The site on this target, a sigma-70 family RNA polymerase sigma factor from a Planctomycetales bacterium, posed a problem of mixed chemistry. Its mostly helical surface placed small nonpolar patches among many acidic side chains and a few basic ones. A binder has to cover such patches without stripping water from neighbouring charges and leaving them unpaired.

Target sequence: METTSLSLLRRVRNPLDEAAWGRLVDLYAPFLHAWGRNAGLSDSDAADLVQEVLRVLVKKLPEFEYDPSKSFRSWLKTVTVNRAKNFHRAAANRPTVGVDSAIVHAAAVESEVDLFAEEEYRTFITKRLLELVKDEFKEDDWRAFQMQMFDEQPASRVAQELGISVNSAYLAKSRVLQRIREEAEELLE

The starting design, a 67-residue helical minibinder: MNLEGLSPEERRRAIYRDRYRRAKRAYRASGGNEYKKQSYETYYILYLRYVKGLSEEEALRRLLRSR

Backbone model:
Amino acid sequence: METTSLSLLRRVRNPLDEAAWGRLVDLYAPFLHAWGRNAGLSDSDAADLVQEVLRVLVKKLPEFEYDPSKSFRSWLKTVTVNRAKNFHRAAANRPTVGVDSAIVHAAAVESEVDLFAEEEYRTFITKRLLELVKDEFKEDDWRAFQMQMFDEQPASRVAQELGISVNSAYLAKSRVLQRIREEAEELLE
Amino acid sequence: MNLEGLSPEERRRAIYRDRYRRAKRAYRASGGNEYKKQSYETYYILYLRYVKGLSEEEALRRLLRSR
Repeated sequence: METTSLSLLRRVRNPLDEAAWGRLVDLYAPFLHAWGRNAGLSDSDAADLVQEVLRVLVKKLPEFEYDPSKSFRSWLKTVTVNRAKNFHRAAANRPTVGVDSAIVHAAAVESEVDLFAEEEYRTFITKRLLELVKDEFKEDDWRAFQMQMFDEQPASRVAQELGISVNSAYLAKSRVLQRIREEAEELLE
Repeated sequence: MNLEGLSPEERRRAIYRDRYRRAKRAYRASGGNEYKKQSYETYYILYLRYVKGLSEEEALRRLLRSR
């Protein structure tokens, strides 16, 4: 399946598109760190896990062929869990209370509270996209979106405050929502 | 944390409450670390959804509302 526009995942296949890679890292580095912490890794081990996973992504994403029957979430989970095993194995060689066995077991037990579970992943990535997409819009367009969407102001109030037409306030909200949906489609499925 | 005897739904709530509390504490202790901020805010949304029963949209509004 091919699209007429380049998604973030397709853009990162081009090594000259540093902005796309930067956005992928900005979206996912905090997510992976949080996952590692939830799996029982220390702050430093979670940071090392993030670097290990990102290193794999740098190598694999240029060769990644998007398959609609496979999700980026599922693929990223596989990479992350596999790299996390190295930290569990290293911890197992230390004289510590059986934390290493519990970490491996907890990480292997997929539950509804796992950050790679559909709802948790969606929540994290959606929140992050809202923050990162903001930079793509003029200040007034983003303010019109924010005032309508998050401050629950009617378009008439927004138009009055921003000195624009009511139709322009509505269109600004629609453009932002459409951009978010376009970016999210491949990342969340 | 003791999850023994809890229904699946009660267990999920207990885990999200605990993760939110821990993420908030870690963020405050860090003096504003960006990764800990992202974790804190995400677990706040998940707390609002699964412990307080808000929809995803309302939880996002509560987090992102300007003051």

All structures here, and every gain, loss or lack of change in binding, were computed rather than measured. Each variant was built on the baseline, meaning the best design up to that point, and swaps always refer to binder residues.

## Variant 1: Glu57Leu

Glu57, in the binder's third helix, rested against target Met149. Swapping it for leucine left the predicted affinity about the same, and the starting design remained the baseline.

Leucine kept the Met149 contact, which suggested that this contact did not need an acid. Elsewhere, binder Glu34 lost its salt bridge to target Arg128, and binder Gln38 and Tyr43 lost hydrogen bonds to target Glu131 and Asn38, respectively.

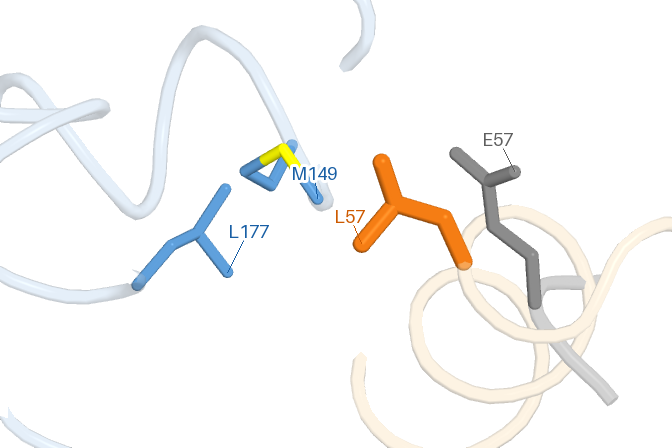
Glu57Leu near target Met149 and Leu177, with the old side chain in gray, the new one in orange and target residues in blue. Throughout, dashed lines are the polar contacts of just the one model drawn; the description keeps to bonds found in a majority of the models.

## Variant 2: Tyr16Trp

Tyr16, in the binder's first helix, lay against target Val113 and Glu120 and hydrogen-bonded to the latter. The tryptophan variant was predicted to associate far less readily than the baseline and was dropped.

No reliable bound arrangement emerged, so its contacts were unknown. The larger double ring may have fitted poorly in the space that tyrosine occupied.

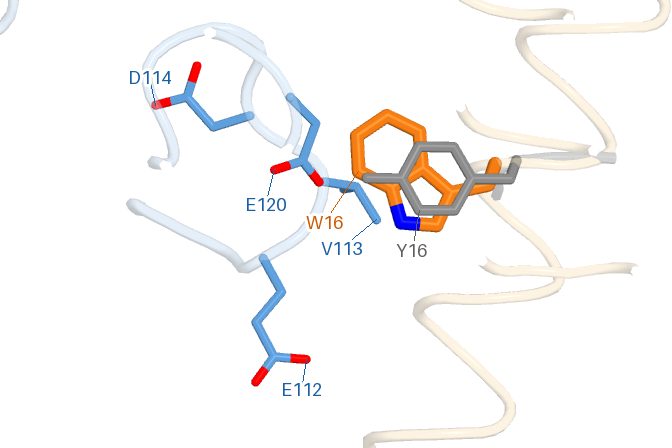
Tyr16Trp overlaid on the baseline pose, with target Glu112, Val113, Asp114 and Glu120.

## Variant 3: Glu56Pro

Glu56, in the binder's third helix, formed a salt bridge with target Arg122. The proline mutant was expected to bind far less avidly than the baseline and was not kept.

It could not be placed on the target with confidence. Proline removes the charge and also constrains the backbone, and this swap alone could not separate the two effects.

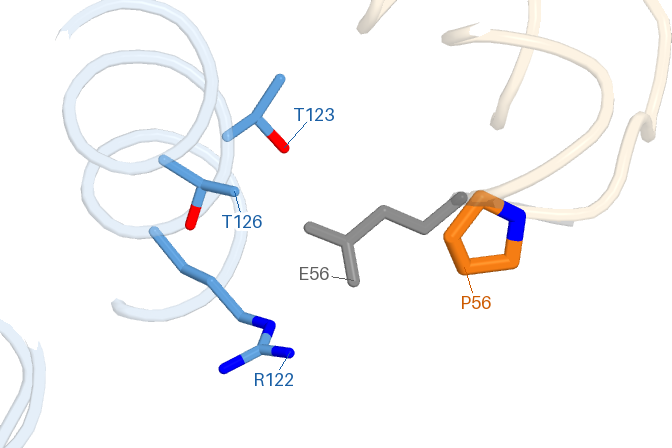
Glu56Pro overlaid on the baseline pose, beside target Arg122, Thr123 and Thr126.

## Variant 4: Tyr16Leu + Tyr43Ser + Glu56Asp

One residue changed in each binder helix. Tyr16 had touched target Val113 and Glu120, and Glu56 had paired with target Arg122. Tyr43, in the second helix, had hydrogen-bonded to target Asn38 while leaning on it and on Leu115. With these swaps, the binder was expected to bind far less tightly, and the baseline stood.

The modelled complex was uncertain. Removing two aromatic rings probably cost packing, and aspartate has less reach than glutamate, but no single swap could be blamed.

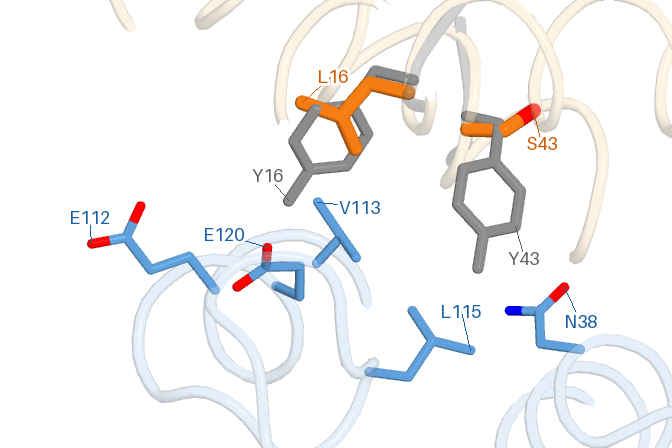
Tyr16Leu and Tyr43Ser overlaid on the baseline pose, with target Asn38, Glu112, Val113, Leu115 and Glu120.

## Variant 5: Arg65Ala

Arg65, near the end of the binder's third helix, made a salt bridge with target Glu152. With alanine there, predicted binding got worse, so arginine stayed.

No dependable pose was found. A positive side chain plausibly suited the acidic neighbourhood of target Asp151 and Glu152, to which a methyl group offered little.

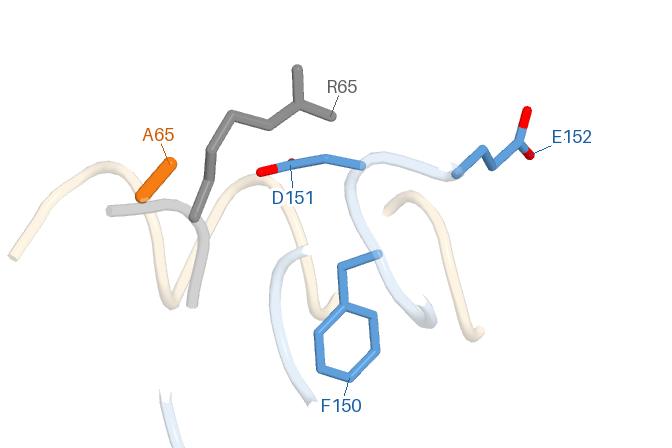
Arg65Ala beside target Phe150, Asp151 and Glu152.

## Variant 6: Tyr43His

This swap changed only binder Tyr43, the partner of target Asn38 and Leu115. Histidine sharply lowered the predicted affinity and was not carried forward.

Its contacts could not be assigned. Histidine is also aromatic and can form hydrogen bonds, but it is shorter and more polar, so the position may have needed tyrosine's reach and broader packing surface.

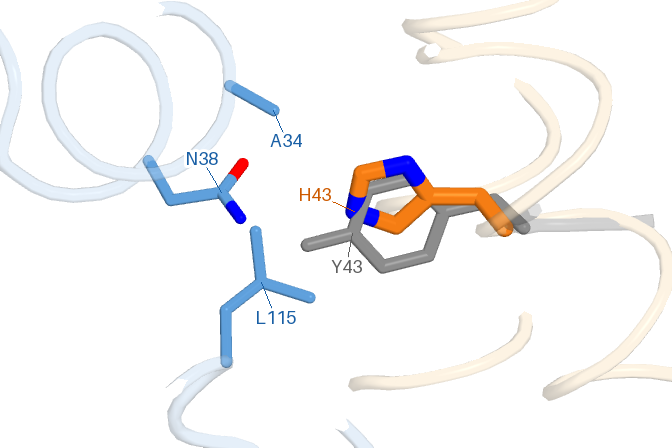
Tyr43His overlaid on the baseline pose, with target Ala34, Asn38 and Leu115.

## Variant 7: Glu56Gln

Binder Glu56, the acid paired with target Arg122, became an amide of nearly the same shape. This variant was predicted to associate much less readily, leaving the baseline unchanged.

The bound geometry was unresolved. Because glutamine sits comfortably in helices, the result pointed to the missing negative charge, a loss it shared with the proline variant.

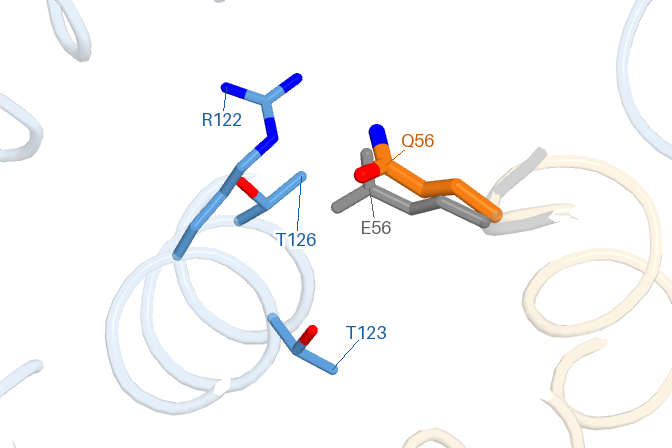
Glu56Gln overlaid on the baseline pose, near target Arg122, Thr123 and Thr126.

## Variant 8: Tyr16Ala + Leu46Met + Glu57Ile

In the baseline, binder Tyr16 met target Val113 and Glu120, second-helix Leu46 lay on target Glu120 and Thr123, and Glu57 touched target Met149. The triple mutant was expected to bind far less avidly and was set aside.

It gave no trustworthy complex. Losing the Tyr16 ring was a plausible cause, consistent with the earlier changes there, although the flexible methionine or branched isoleucine could also have contributed.

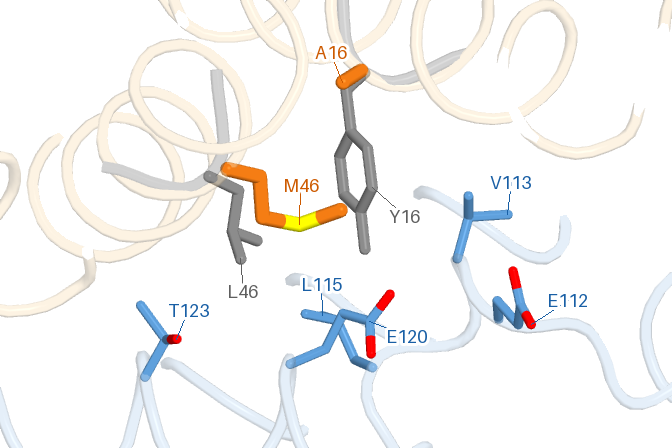
Leu46Met and Tyr16Ala overlaid on the baseline pose, with target Glu112, Val113, Leu115, Glu120 and Thr123.

## Variant 9: Glu57Tyr

An aromatic ring replaced binder Glu57 next to target Met149. With this swap, the binder was expected to bind less tightly, and the baseline was retained.

Where the ring settled was unclear. Since leucine had been tolerated here, tyrosine's bulk or shape was a likelier explanation than loss of the charge.

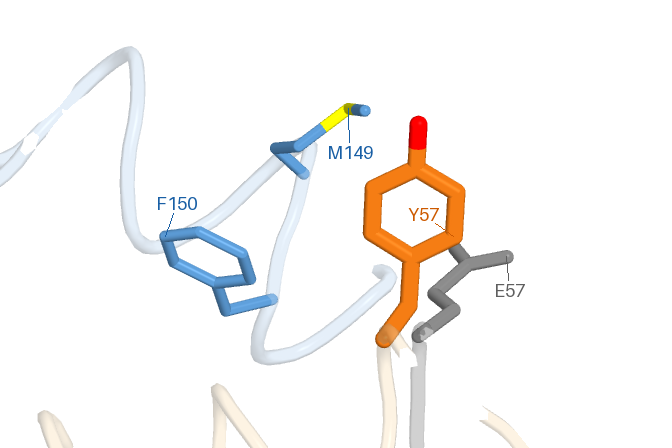
Glu57Tyr beside target Met149 and Phe150.

## Variant 10: Tyr43Thr + Leu60Val + Ser66Lys

Binder Tyr43 contacted target Asn38 and Leu115. In the third helix, Leu60 grazed target Leu130 and Phe150, and Ser66 made a backbone hydrogen bond to target Asp151. When all three changed, predicted binding got worse, and none of the swaps was kept.

There was no firm pose to interpret. Threonine lacks tyrosine's reach, and both threonine and valine branch close to the backbone, which helices tend to disfavor. Either effect might have mattered.

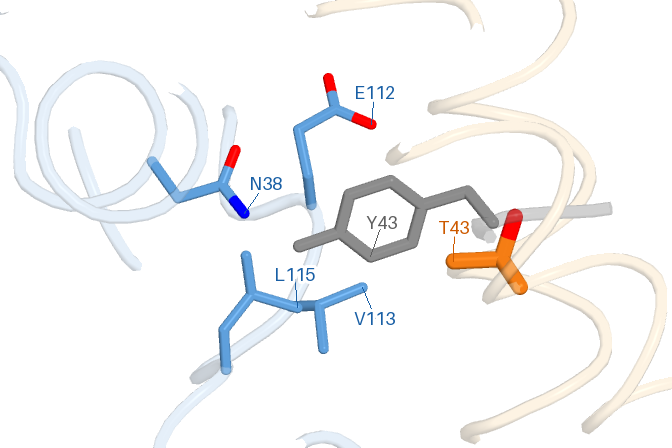
Tyr43Thr with target Asn38, Glu112, Val113 and Leu115.

## Variant 11: Tyr35Trp

Tyr35, in the binder's second helix, covered target Ala29, Pro30 and His33. Tryptophan greatly raised the predicted affinity, and this variant became the baseline.

Trp35 kept those contacts and also reached target Val50, so the larger ring probably covered this largely nonpolar patch more fully. Other contacts shifted too. Binder Arg19 gained a salt bridge to target Glu112, Tyr43 gained packing and a hydrogen bond with target Glu120, and binder Lys36 no longer sat near the like charge of target Arg37. Binder Tyr16 lost its hydrogen bond to target Glu120, and Glu34 its bridge to target Arg128, suggesting that neither link was essential.

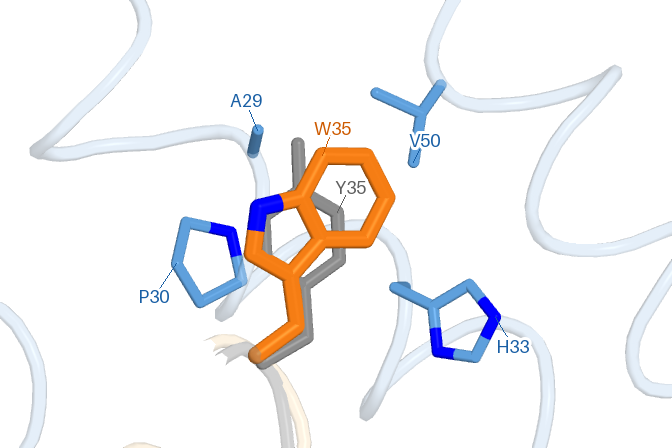
Tyr35Trp with target Ala29, Pro30, His33 and Val50.

## Variant 12: Gln38Met

In the new baseline, second-helix Gln38 nestled against target Pro30, Phe124 and Arg128 and hydrogen-bonded to target Lys127 and Glu131. The methionine variant was predicted to associate far less readily and was discarded.

Met38 still touched target Pro30 and Arg128, but the hydrogen bonds and the Phe124 contact were gone. A nonpolar chain of similar length apparently could not stand in for an amide among these charged groups.

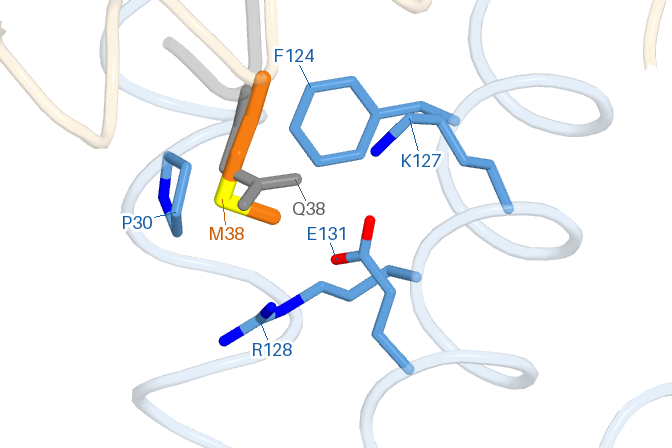
Gln38Met among target Pro30, Phe124, Lys127, Arg128 and Glu131.

## Variant 13: Glu41Ala + Arg49Asp + Arg65Met

In the binder's second helix, Glu41 paired with target Lys127 while lying near the like-charged Glu131, and Arg49 paired with target Glu119. Binder Arg65 now bridged to target Asp151 and hydrogen-bonded to the backbone of Phe150. The triple mutant was expected to bind far less avidly, so the baseline held.

Its placement was uncertain. The swaps removed the binder's side of these salt bridges and could have set an acid against target Glu119, a likely electrostatic penalty that could not be divided among them.

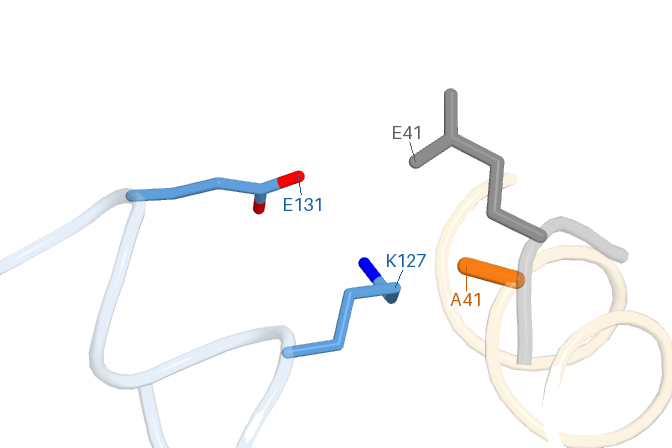
Glu41Ala overlaid on the baseline pose, with target Lys127 and Glu131.

## Variant 14: Glu57Pro

Binder Glu57 by now only brushed target Met149. With proline there, the binder was expected to bind more tightly, and the swap joined Trp35 in the baseline.

Pro57 lightly touched target Met149, Phe150 and Glu152. Binder Arg61 gave up its packing and salt bridge with target Glu152 and settled against Asp151, while binder Gln38 lost its packing against target Phe124. These contacts did not clearly explain the gain. Proline is often tolerated near the start of a helix and may have steadied this one.

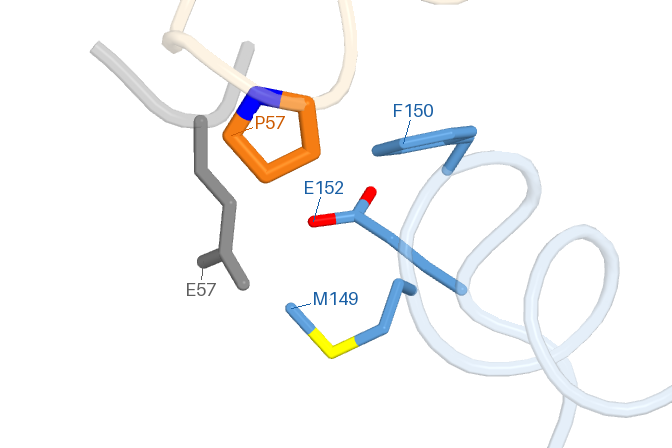
Glu57Pro beside target Met149, Phe150 and Glu152.

## Variant 15: Thr42Ser + Leu60Ile + Arg65Lys

Binder Thr42, in the second helix, sat against target Thr123 and Phe124. Leu60 rested on target Phe150, and Arg65 only skimmed target Asp151. With these three conservative swaps, predicted binding got better, and all were carried forward.

Ser42 retained the contact with target Phe124 and Ile60 that with Phe150, while Lys65 had no steady partner. Binder Ser39 gained packing against target Phe124, and binder Pro57 closed onto target Phe150 as binder Leu64 left it. A better fit around the two phenylalanines was a possible reason, though no swap was tested alone.

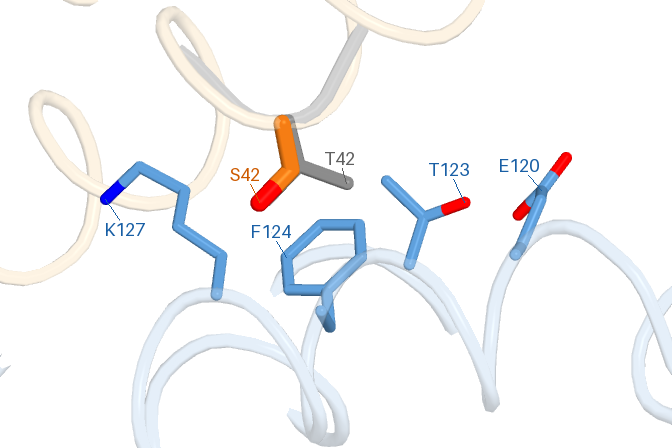
Thr42Ser with target Glu120, Thr123, Phe124 and Lys127.

## The resulting design

The best design overall was variant 15, carrying Tyr35Trp + Thr42Ser + Glu57Pro + Leu60Ile + Arg65Lys. It was predicted to bind far better than the starting design, and its interface was modelled with confidence.

Final sequence: MNLEGLSPEERRRAIYRDRYRRAKRAYRASGGNEWKKQSYESYYILYLRYVKGLSEPEAIRRLLKSR

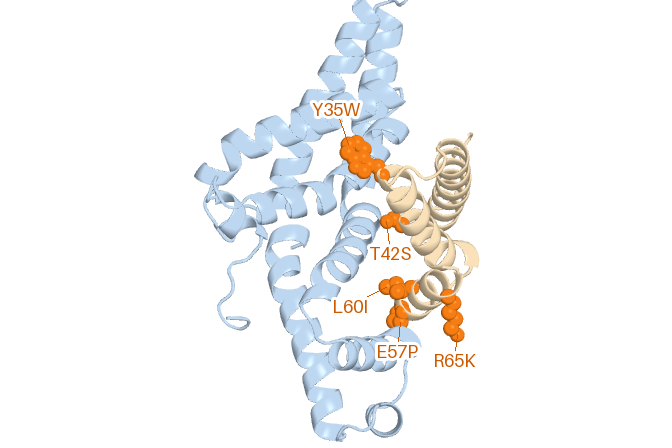
The final complex, with the target in pale blue, the binder in pale orange and side chains that differ from the start as orange spheres.

## What this target wanted from a binder

The predictions favored an interface centred on the binder's second helix. The clearest gain came from tryptophan at position 35, spanning target Ala29, Pro30, His33 and Val50. Position 38 favored an amide able to hydrogen-bond to target Lys127, and position 43 a tyrosine reaching target Asn38 and Glu120. Binder Ile45 and Leu46 supplied packing around target Thr123, while Glu41 and Arg49 supplied charges opposite target Lys127 and Glu119, although none of these four was varied alone.

On the flanking helices, the predictions favored tyrosine at 16, proline at 57 and, more tentatively, a positive residue at 65. They also favored glutamate at 56, even though its salt bridge was absent from the final interface. Serine at 42 and isoleucine at 60, facing target Phe124 and Phe150, were supported only as a set with lysine at 65.

The changes to avoid, by these predictions, were replacing Tyr16 or Tyr43, making position 38 nonpolar, neutralizing position 56, putting a bulky aromatic ring at 57, and removing several complementary charges at once.